A single phenylalanine is the only aromatic residue in this site, a mostly helical surface that mixes greasy side chains with polar and charged ones. The target is the small subunit of exodeoxyribonuclease VII from Mollicutes, and the binder is a 123-residue nanobody.

Target sequence: MNNEQKSYDELMQEIQEDTKKISSNDVSLEEAMKIFEESIQKIKVAKEKLTEYKGKITKVLNDGELEEFNK

Starting nanobody: QVQLQESGGGLVQAGGSLRLSCAASGRTFSAYFMGWFRQAPGKEREFVTAILTIINLANYADSVKGRFTISRDNAKNTAYLQMNSLKPEDTAVYYCAGLADDPSDPGTFKFYWGQGTQVTVSS

The two are predicted to dock like this:
Amino acid sequence: MNNEQKSYDELMQEIQEDTKKISSNDVSLEEAMKIFEESIQKIKVAKEKLTEYKGKITKVLNDGELEEFNK
Amino acid sequence: QVQLQESGGGLVQAGGSLRLSCAASGRTFSAYFMGWFRQAPGKEREFVTAILTIINLANYADSVKGRFTISRDNAKNTAYLQMNSLKPEDTAVYYCAGLADDPSDPGTFKFYWGQGTQVTVSS
Repeated sequence: MNNEQKSYDELMQEIQEDTKKISSNDVSLEEAMKIFEESIQKIKVAKEKLTEYKGKITKVLNDGELEEFNK
Repeated sequence: QVQLQESGGGLVQAGGSLRLSCAASGRTFSAYFMGWFRQAPGKEREFVTAILTIINLANYADSVKGRFTISRDNAKNTAYLQMNSLKPEDTAVYYCAGLADDPSDPGTFKFYWGQGTQVTVSS
């Protein structure tokens, strides 16, 4: 599954699950570095989704001082 | 060129505390991950903790959970490691690490390492 097709919540859950593997004391340096590199791909997509939400929220707050109360 | 510099290491009695700092210098450094690895004599470098900065998610090795806390000062681009209830087995060289975009090769990532700071916990 492509990370861009996943929701923010799905990406967050996967990042948490993947990075929990690093908590084991048996994880080698190389495996830890690989897990973090793979997590960055998901984090970048999650950041893009969060930035989109912030943009929408900022527009609502900038416009929505006038529109927020019409709901 | 980015440089990571650790500080705060030293000698401490078991049960004591230390606070390590990792400051990034050089050009603007915006890491996806900042964290700490450690290497005891005769052992391989092992993961201690990291914070995934954008989502503020911290992970800890099982051996340090409940005793160590990672935090970040956004204004100073600095990571901190508060080490409490220290044990002799925590004795190691502690290395700061960061994972960020490689400015010399756009679209790629690069691990950045500090030079290490010695932590010695006496019984």

Every structure and outcome here comes from comparing computed models, and nothing has been measured. Numbering runs sequentially along each chain and follows no antibody scheme. Each round mutates the parent, meaning the best nanobody so far, and mutations carry forward only when they improve on it.

Round 1 pairs Y32F in CDR1 with I55F in CDR2, and the prediction is a regression from the parent. The first removes a hydroxyl, and the second trades a branched side chain for a larger ring. Neither the starting nanobody nor this variant docks reliably, so there are no contacts to explain the loss or assign it to either mutation.

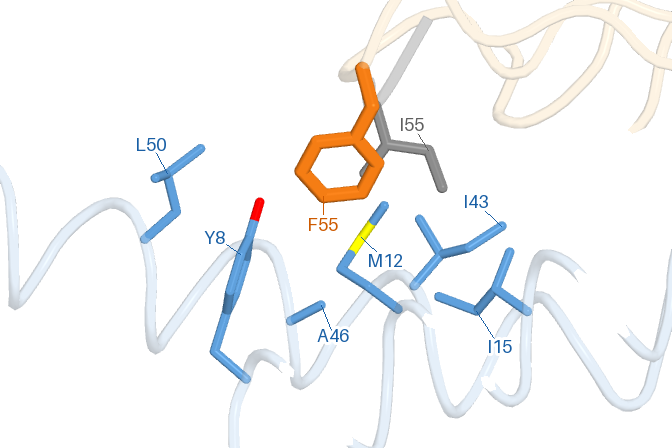
The I55F mutation, with the old side chain in gray, the new one in orange, and target residues including M12, I15 and I43 in blue. The close-ups each come from a single predicted structure, whose polar contacts are dashed; the discussion ignores those that don't recur across predictions.

Round 2 is F109D in CDR3, which on its own appears to disfavor binding in the model. A large hydrophobic ring becomes a short, negatively charged side chain. With no dependable placement before or after, what that charge meets is unknown.

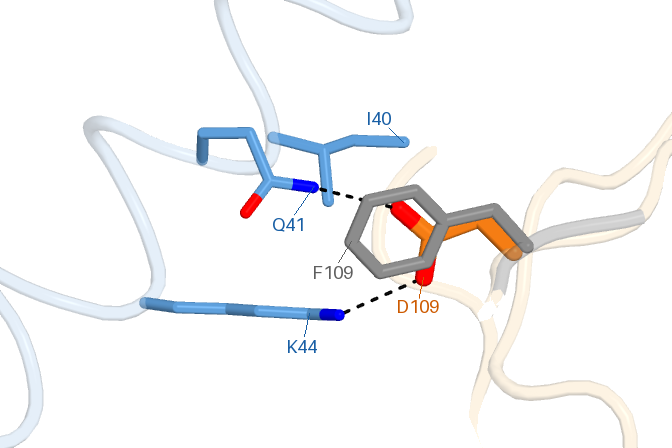
F109D beside target residues I40, Q41 and K44.

Round 3 combines Y32F with I54F in CDR2, and the pair is expected to weaken the complex. Both loops now offer a plain phenyl ring, but the binding mode remains unsettled, and the two effects cannot be separated.

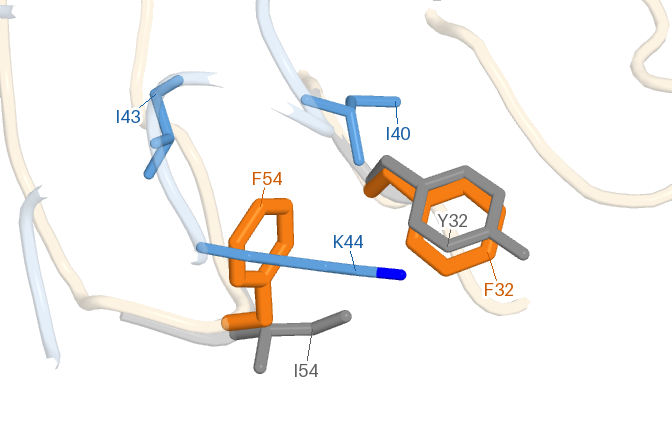
I54F and Y32F near target I40, I43 and K44, with the old binder laid onto the new pose.

In round 4, the F109Q variant is predicted to associate about as readily as the parent. Glutamine removes the ring, as aspartate does, but adds no charge. That suggests the earlier penalty involves aspartate's charge or short reach, although there is still no trustworthy geometry to check this against.

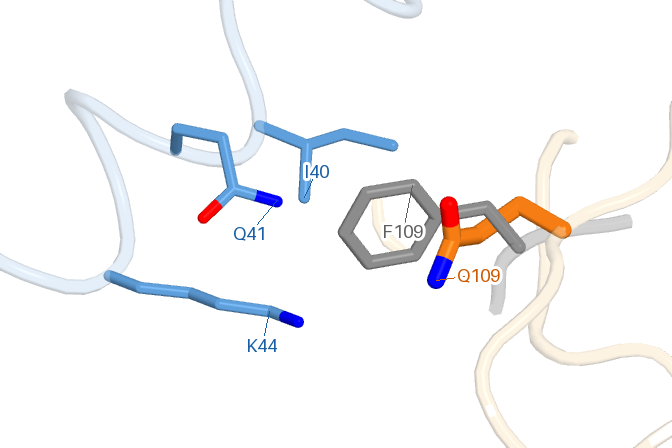
F109Q with target residues I40, Q41 and K44.

Round 5 makes N59S in CDR2, and the computed result is essentially no change from the parent. Serine is shorter than asparagine but remains polar and able to hydrogen bond. The docking stays uncertain, and the starting sequence is still the parent.

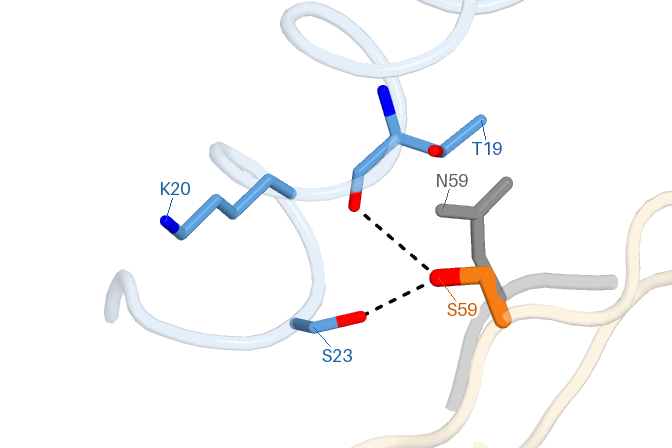
N59S near target residues T19, K20 and S23.

Round 6 is I54E, which by itself is predicted to favor binding. The nanobody now takes up a defined position, with its E54 lying against target K47 and forming a salt bridge to it. Isoleucine has nothing to offer a lysine's charged tip, so a plausible reading is that the new charge pair helps fix where CDR2 sits. The I54E variant becomes the parent.

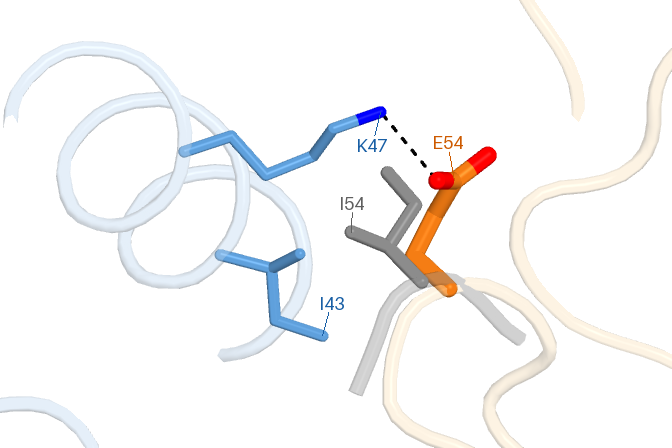
I54E alongside target residues I43 and K47.

Round 7 tries F111G in CDR3, which is expected to weaken the complex greatly. In the parent, F111 rests against target M33 and E37, whereas the variant has no reliable placement. Glycine removes the whole side chain and makes the backbone more flexible, and either effect could contribute.

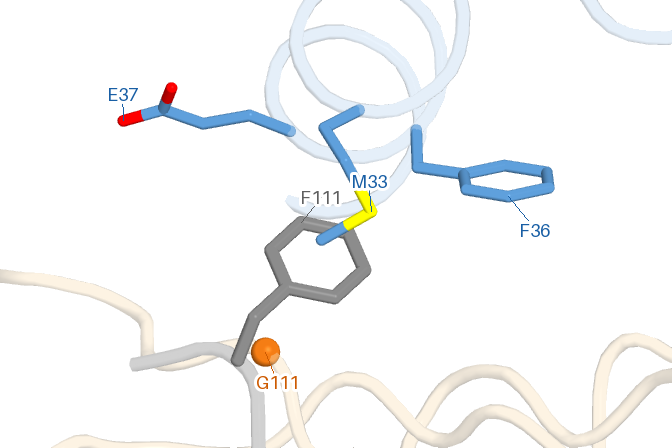
F111G with target residues M33, F36 and E37.

In round 8, the I55R variant is predicted to associate less readily than the parent. Binder I55 sits against target M12 and I43, both nonpolar, and with arginine the docking becomes uncertain. The likely cost is pushing a charged group that prefers water onto a greasy patch.

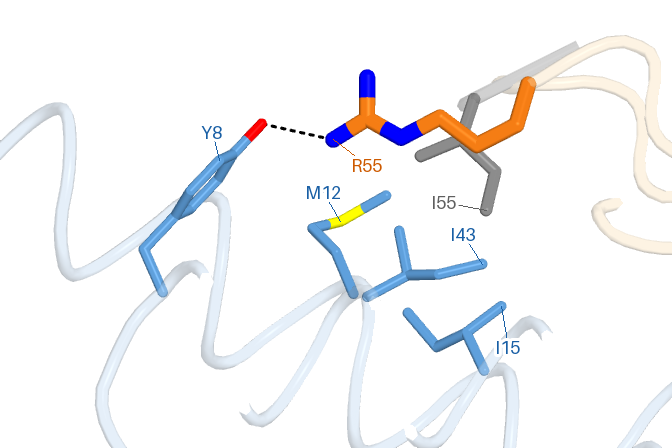
I55R among target residues Y8, M12, I15 and I43.

Round 9 introduces A50Y in CDR2, a predicted step back from the parent. The alanine methyl touches target F36, and tyrosine leaves the complex poorly defined. Pairing two aromatic rings sounds attractive, but where a methyl already reaches the target there is probably little room for a ring.

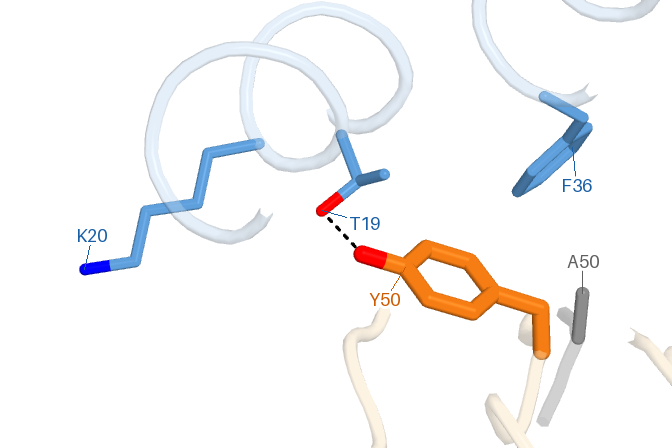
A50Y near target residues T19, K20 and F36.

Round 10 brings A50I and E54D, which together appear to disfavor binding in the model. The parent has A50 against target F36 and E54 paired with target K47, and neither contact can be confirmed in the variant. Isoleucine adds bulk, while aspartate keeps the charge but shortens its reach by one carbon. Either could be responsible.

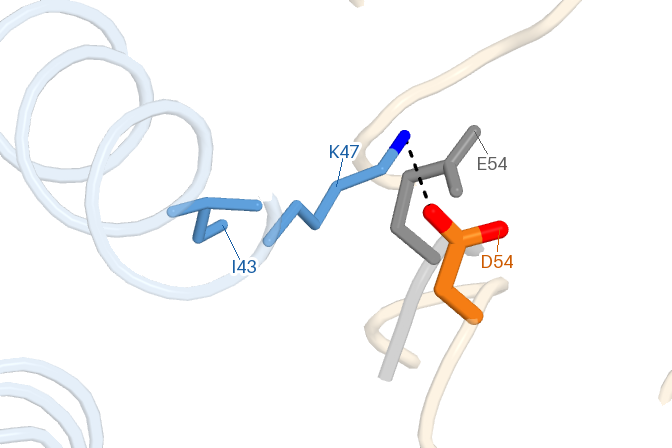
E54D beside target residues I43 and K47.

Round 11 tests A50L alone, and it is expected to weaken the complex. Again the alanine contact with target F36 gives way to an unresolved binding mode. Leucine is chemically a good partner for phenylalanine, so this result, alongside the tyrosine one, points to size as the limit at binder position 50.

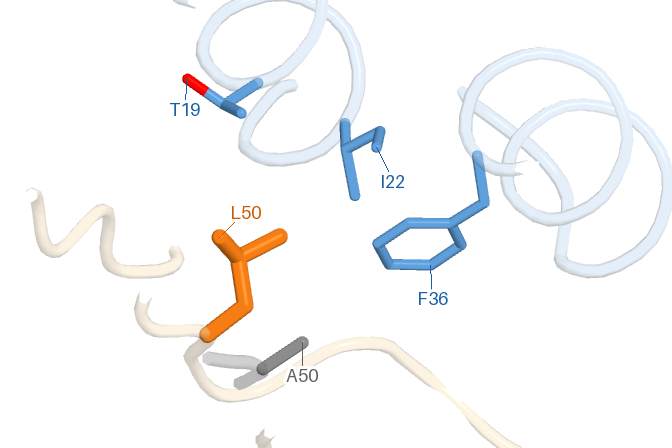
A50L with target residues T19, I22 and F36.

In round 12, the variant carrying I55F and the CDR3 mutation L99R is predicted to associate far less readily than the parent. Beforehand, binder I55 covers target M12 and I43, and binder L99 lies against target F36 and E37. Afterward, no placement is convincing. Arginine could in principle pair with that glutamate, but it also puts a charge beside the aromatic ring. How the loss divides between the mutations is unknown.

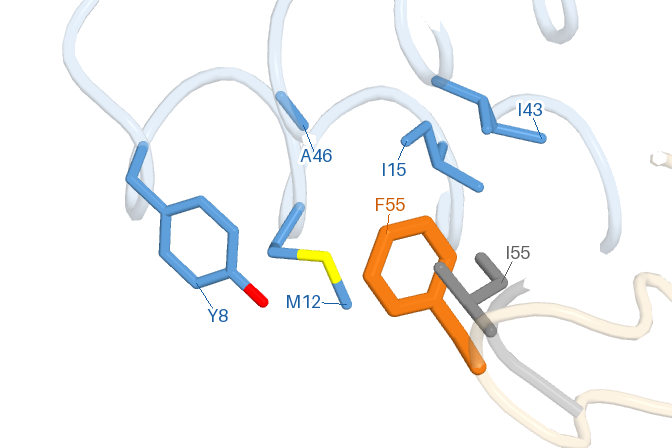
I55F among target residues including M12, I15 and I43.

Round 13 pairs A50R with N59G, and the model gives a regression from the parent. Binder N59 normally touches target T19 and hydrogen bonds to it, while binder A50 meets target F36. The variant does not dock reliably. Arginine fits the pattern of oversized residues at position 50, but glycine also deletes a hydrogen-bonding side chain, so both may matter.

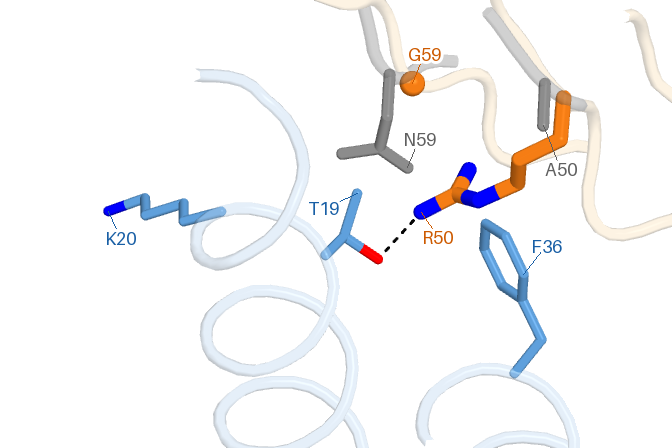
A50R and N59G near target residues T19, K20 and F36.

Round 14 is F109W, which taken alone is predicted to disfavor binding. The parent's F109 nestles against target I40, Q41 and K44, and with tryptophan the arrangement is no longer well defined. The larger indole may fit that spot poorly, though the contacts cannot show why.

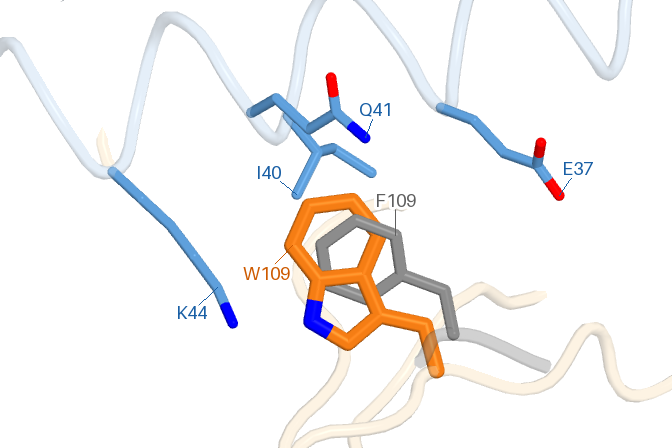
F109W with target residues E37, I40, Q41 and K44.

Round 15 makes two CDR3 mutations, T108I and F111W, which are expected to strengthen the complex greatly. Binder W111 keeps the phenylalanine's contacts with target M33 and E37, reaches target F36 as well, and hydrogen bonds to E37. Tryptophan suits such a mixed patch because it combines a broad nonpolar face with an NH donor.

Binder position 108 has no consistent target contact before or after, so W111 is the likelier contributor, but no variant isolates it. Elsewhere, binder A50 and L99 lose touch with target F36, and binder W113 with target L29. Both mutations enter the parent.

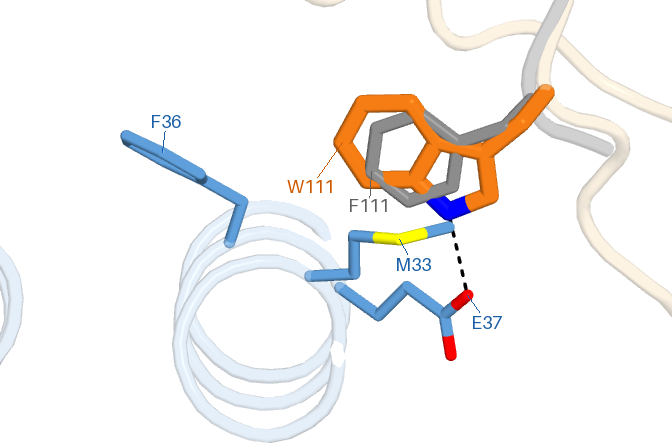
F111W beside target residues M33, F36 and E37.

In round 16, the variant with F33V in CDR1 is predicted to associate more readily than the parent. Binder F33 touches only target F36, whereas the smaller valine touches both F36 and I40. Binder A50 regains target F36, and binder L52 picks up target T19 and I40, which suggests the ring was holding its neighbors off the surface.

In exchange, binder E54 and W111 lose their close packing against target K47 and E37, respectively, though the salt bridge and hydrogen bond remain. F33V is carried forward.

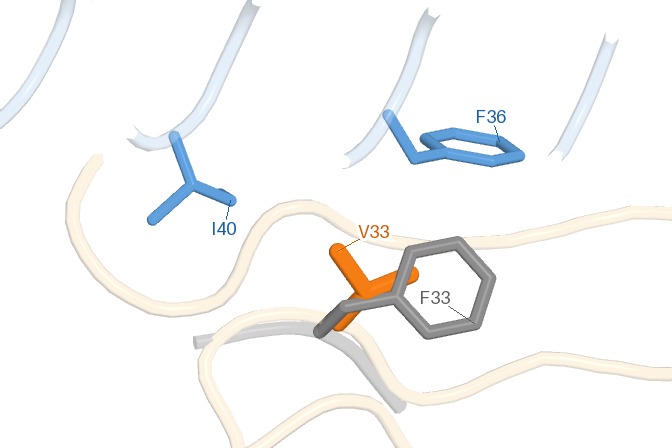
F33V with target residues F36 and I40.

Round 17 tries L52Y in CDR2, with no real change from the parent predicted. Tyrosine keeps leucine's contacts with target F36, I40 and I43, and swaps target T19 for S39, to which it hydrogen bonds. Binder F47 and D62 gain interactions with target S23, and binder N59 shifts its hydrogen bond to the backbone of target T19. However, binder I55 loses target M12 and binder L57 loses target Q16. The gains and losses seem to cancel, and leucine stays.

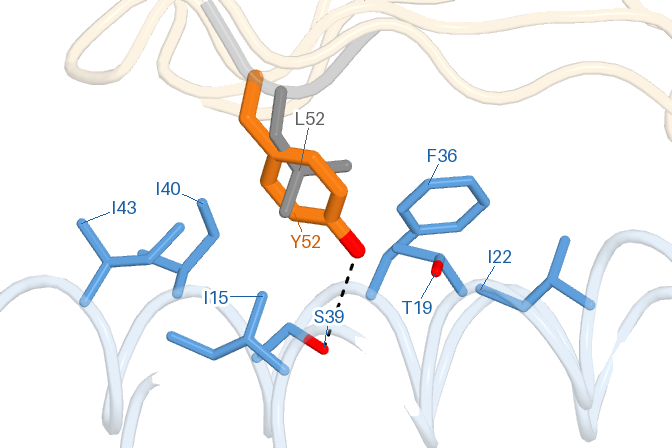
L52Y among target residues including T19, F36, S39, I40 and I43.

Round 18 is N59T, which on its own appears binding-neutral in the model. Threonine still touches target T19 but lacks asparagine's hydrogen bond. Contacts from binder L52, L57 and L99 to target T19, Q16 and F36, respectively, also drop out. As serine is likewise neutral in the starting nanobody, the amide at position 59 looks dispensable. The parent keeps N59.

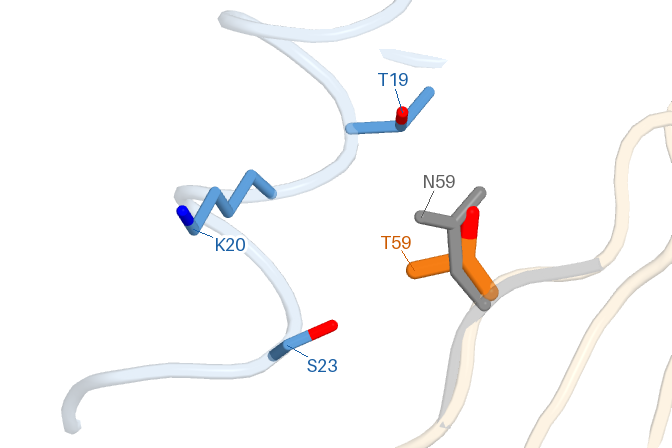
N59T near target residues T19, K20 and S23.

Round 19 combines I55V with L99G and is expected to weaken the complex. Valine retains isoleucine's contacts with target M12 and I43, but glycine gives up leucine's hold on target F36 and E37. Binder L52 also loses target T19 and I40, and binder F109 loses target Q41. The contacts cast more suspicion on L99G, although neither mutation is tested alone.

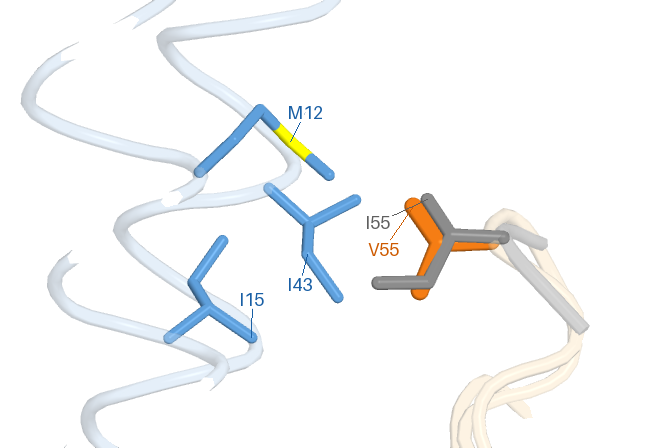
I55V with target residues M12, I15 and I43.

The best design overall is the round 16 nanobody, carrying F33V, I54E, T108I and F111W. It is predicted to bind far better than the start, with moderate confidence in the modelled interface.

Final nanobody: QVQLQESGGGLVQAGGSLRLSCAASGRTFSAYVMGWFRQAPGKEREFVTAILTEINLANYADSVKGRFTISRDNAKNTAYLQMNSLKPEDTAVYYCAGLADDPSDPGIFKWYWGQGTQVTVSS

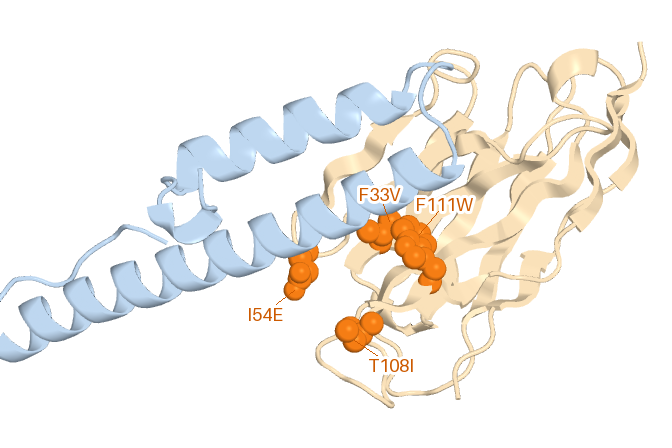
The whole final complex, with the target in pale blue, the binder in pale orange, and side chains that differ from the start as orange spheres.

For this target, the predictions favor a closely fitted hydrophobic center over its F36 and I40, supplied by binder V33, A50, L52 and L99. Size appears to matter as much as chemistry. Valine does better than phenylalanine at position 33, every variant with something larger than alanine at 50 does worse, and 52 accepts leucine or tyrosine. Keeping L99 is prudent, though its replacements appear only in pairs.

Around that center, the models favor a large aromatic at binder position 111, where tryptophan covers target M33 and F36 and hydrogen bonds to E37. They also favor keeping binder F109 against target I40, Q41 and K44, and an aliphatic residue at binder 55 against target M12 and I43. Framework residues F37, R45 and W113 of the binder cover target L29, although no mutation tests them.

At the edge, the target's lysines are met by acids. Binder E54 pairs with K47 and brings a predicted gain by itself, while the untested binder D101 pairs with K44. Binder position 59 tolerates small polar alternatives. The predictions argue against crowding binder position 50, putting arginine at 55, stripping the side chain from 111, or using aspartate or tryptophan at 109.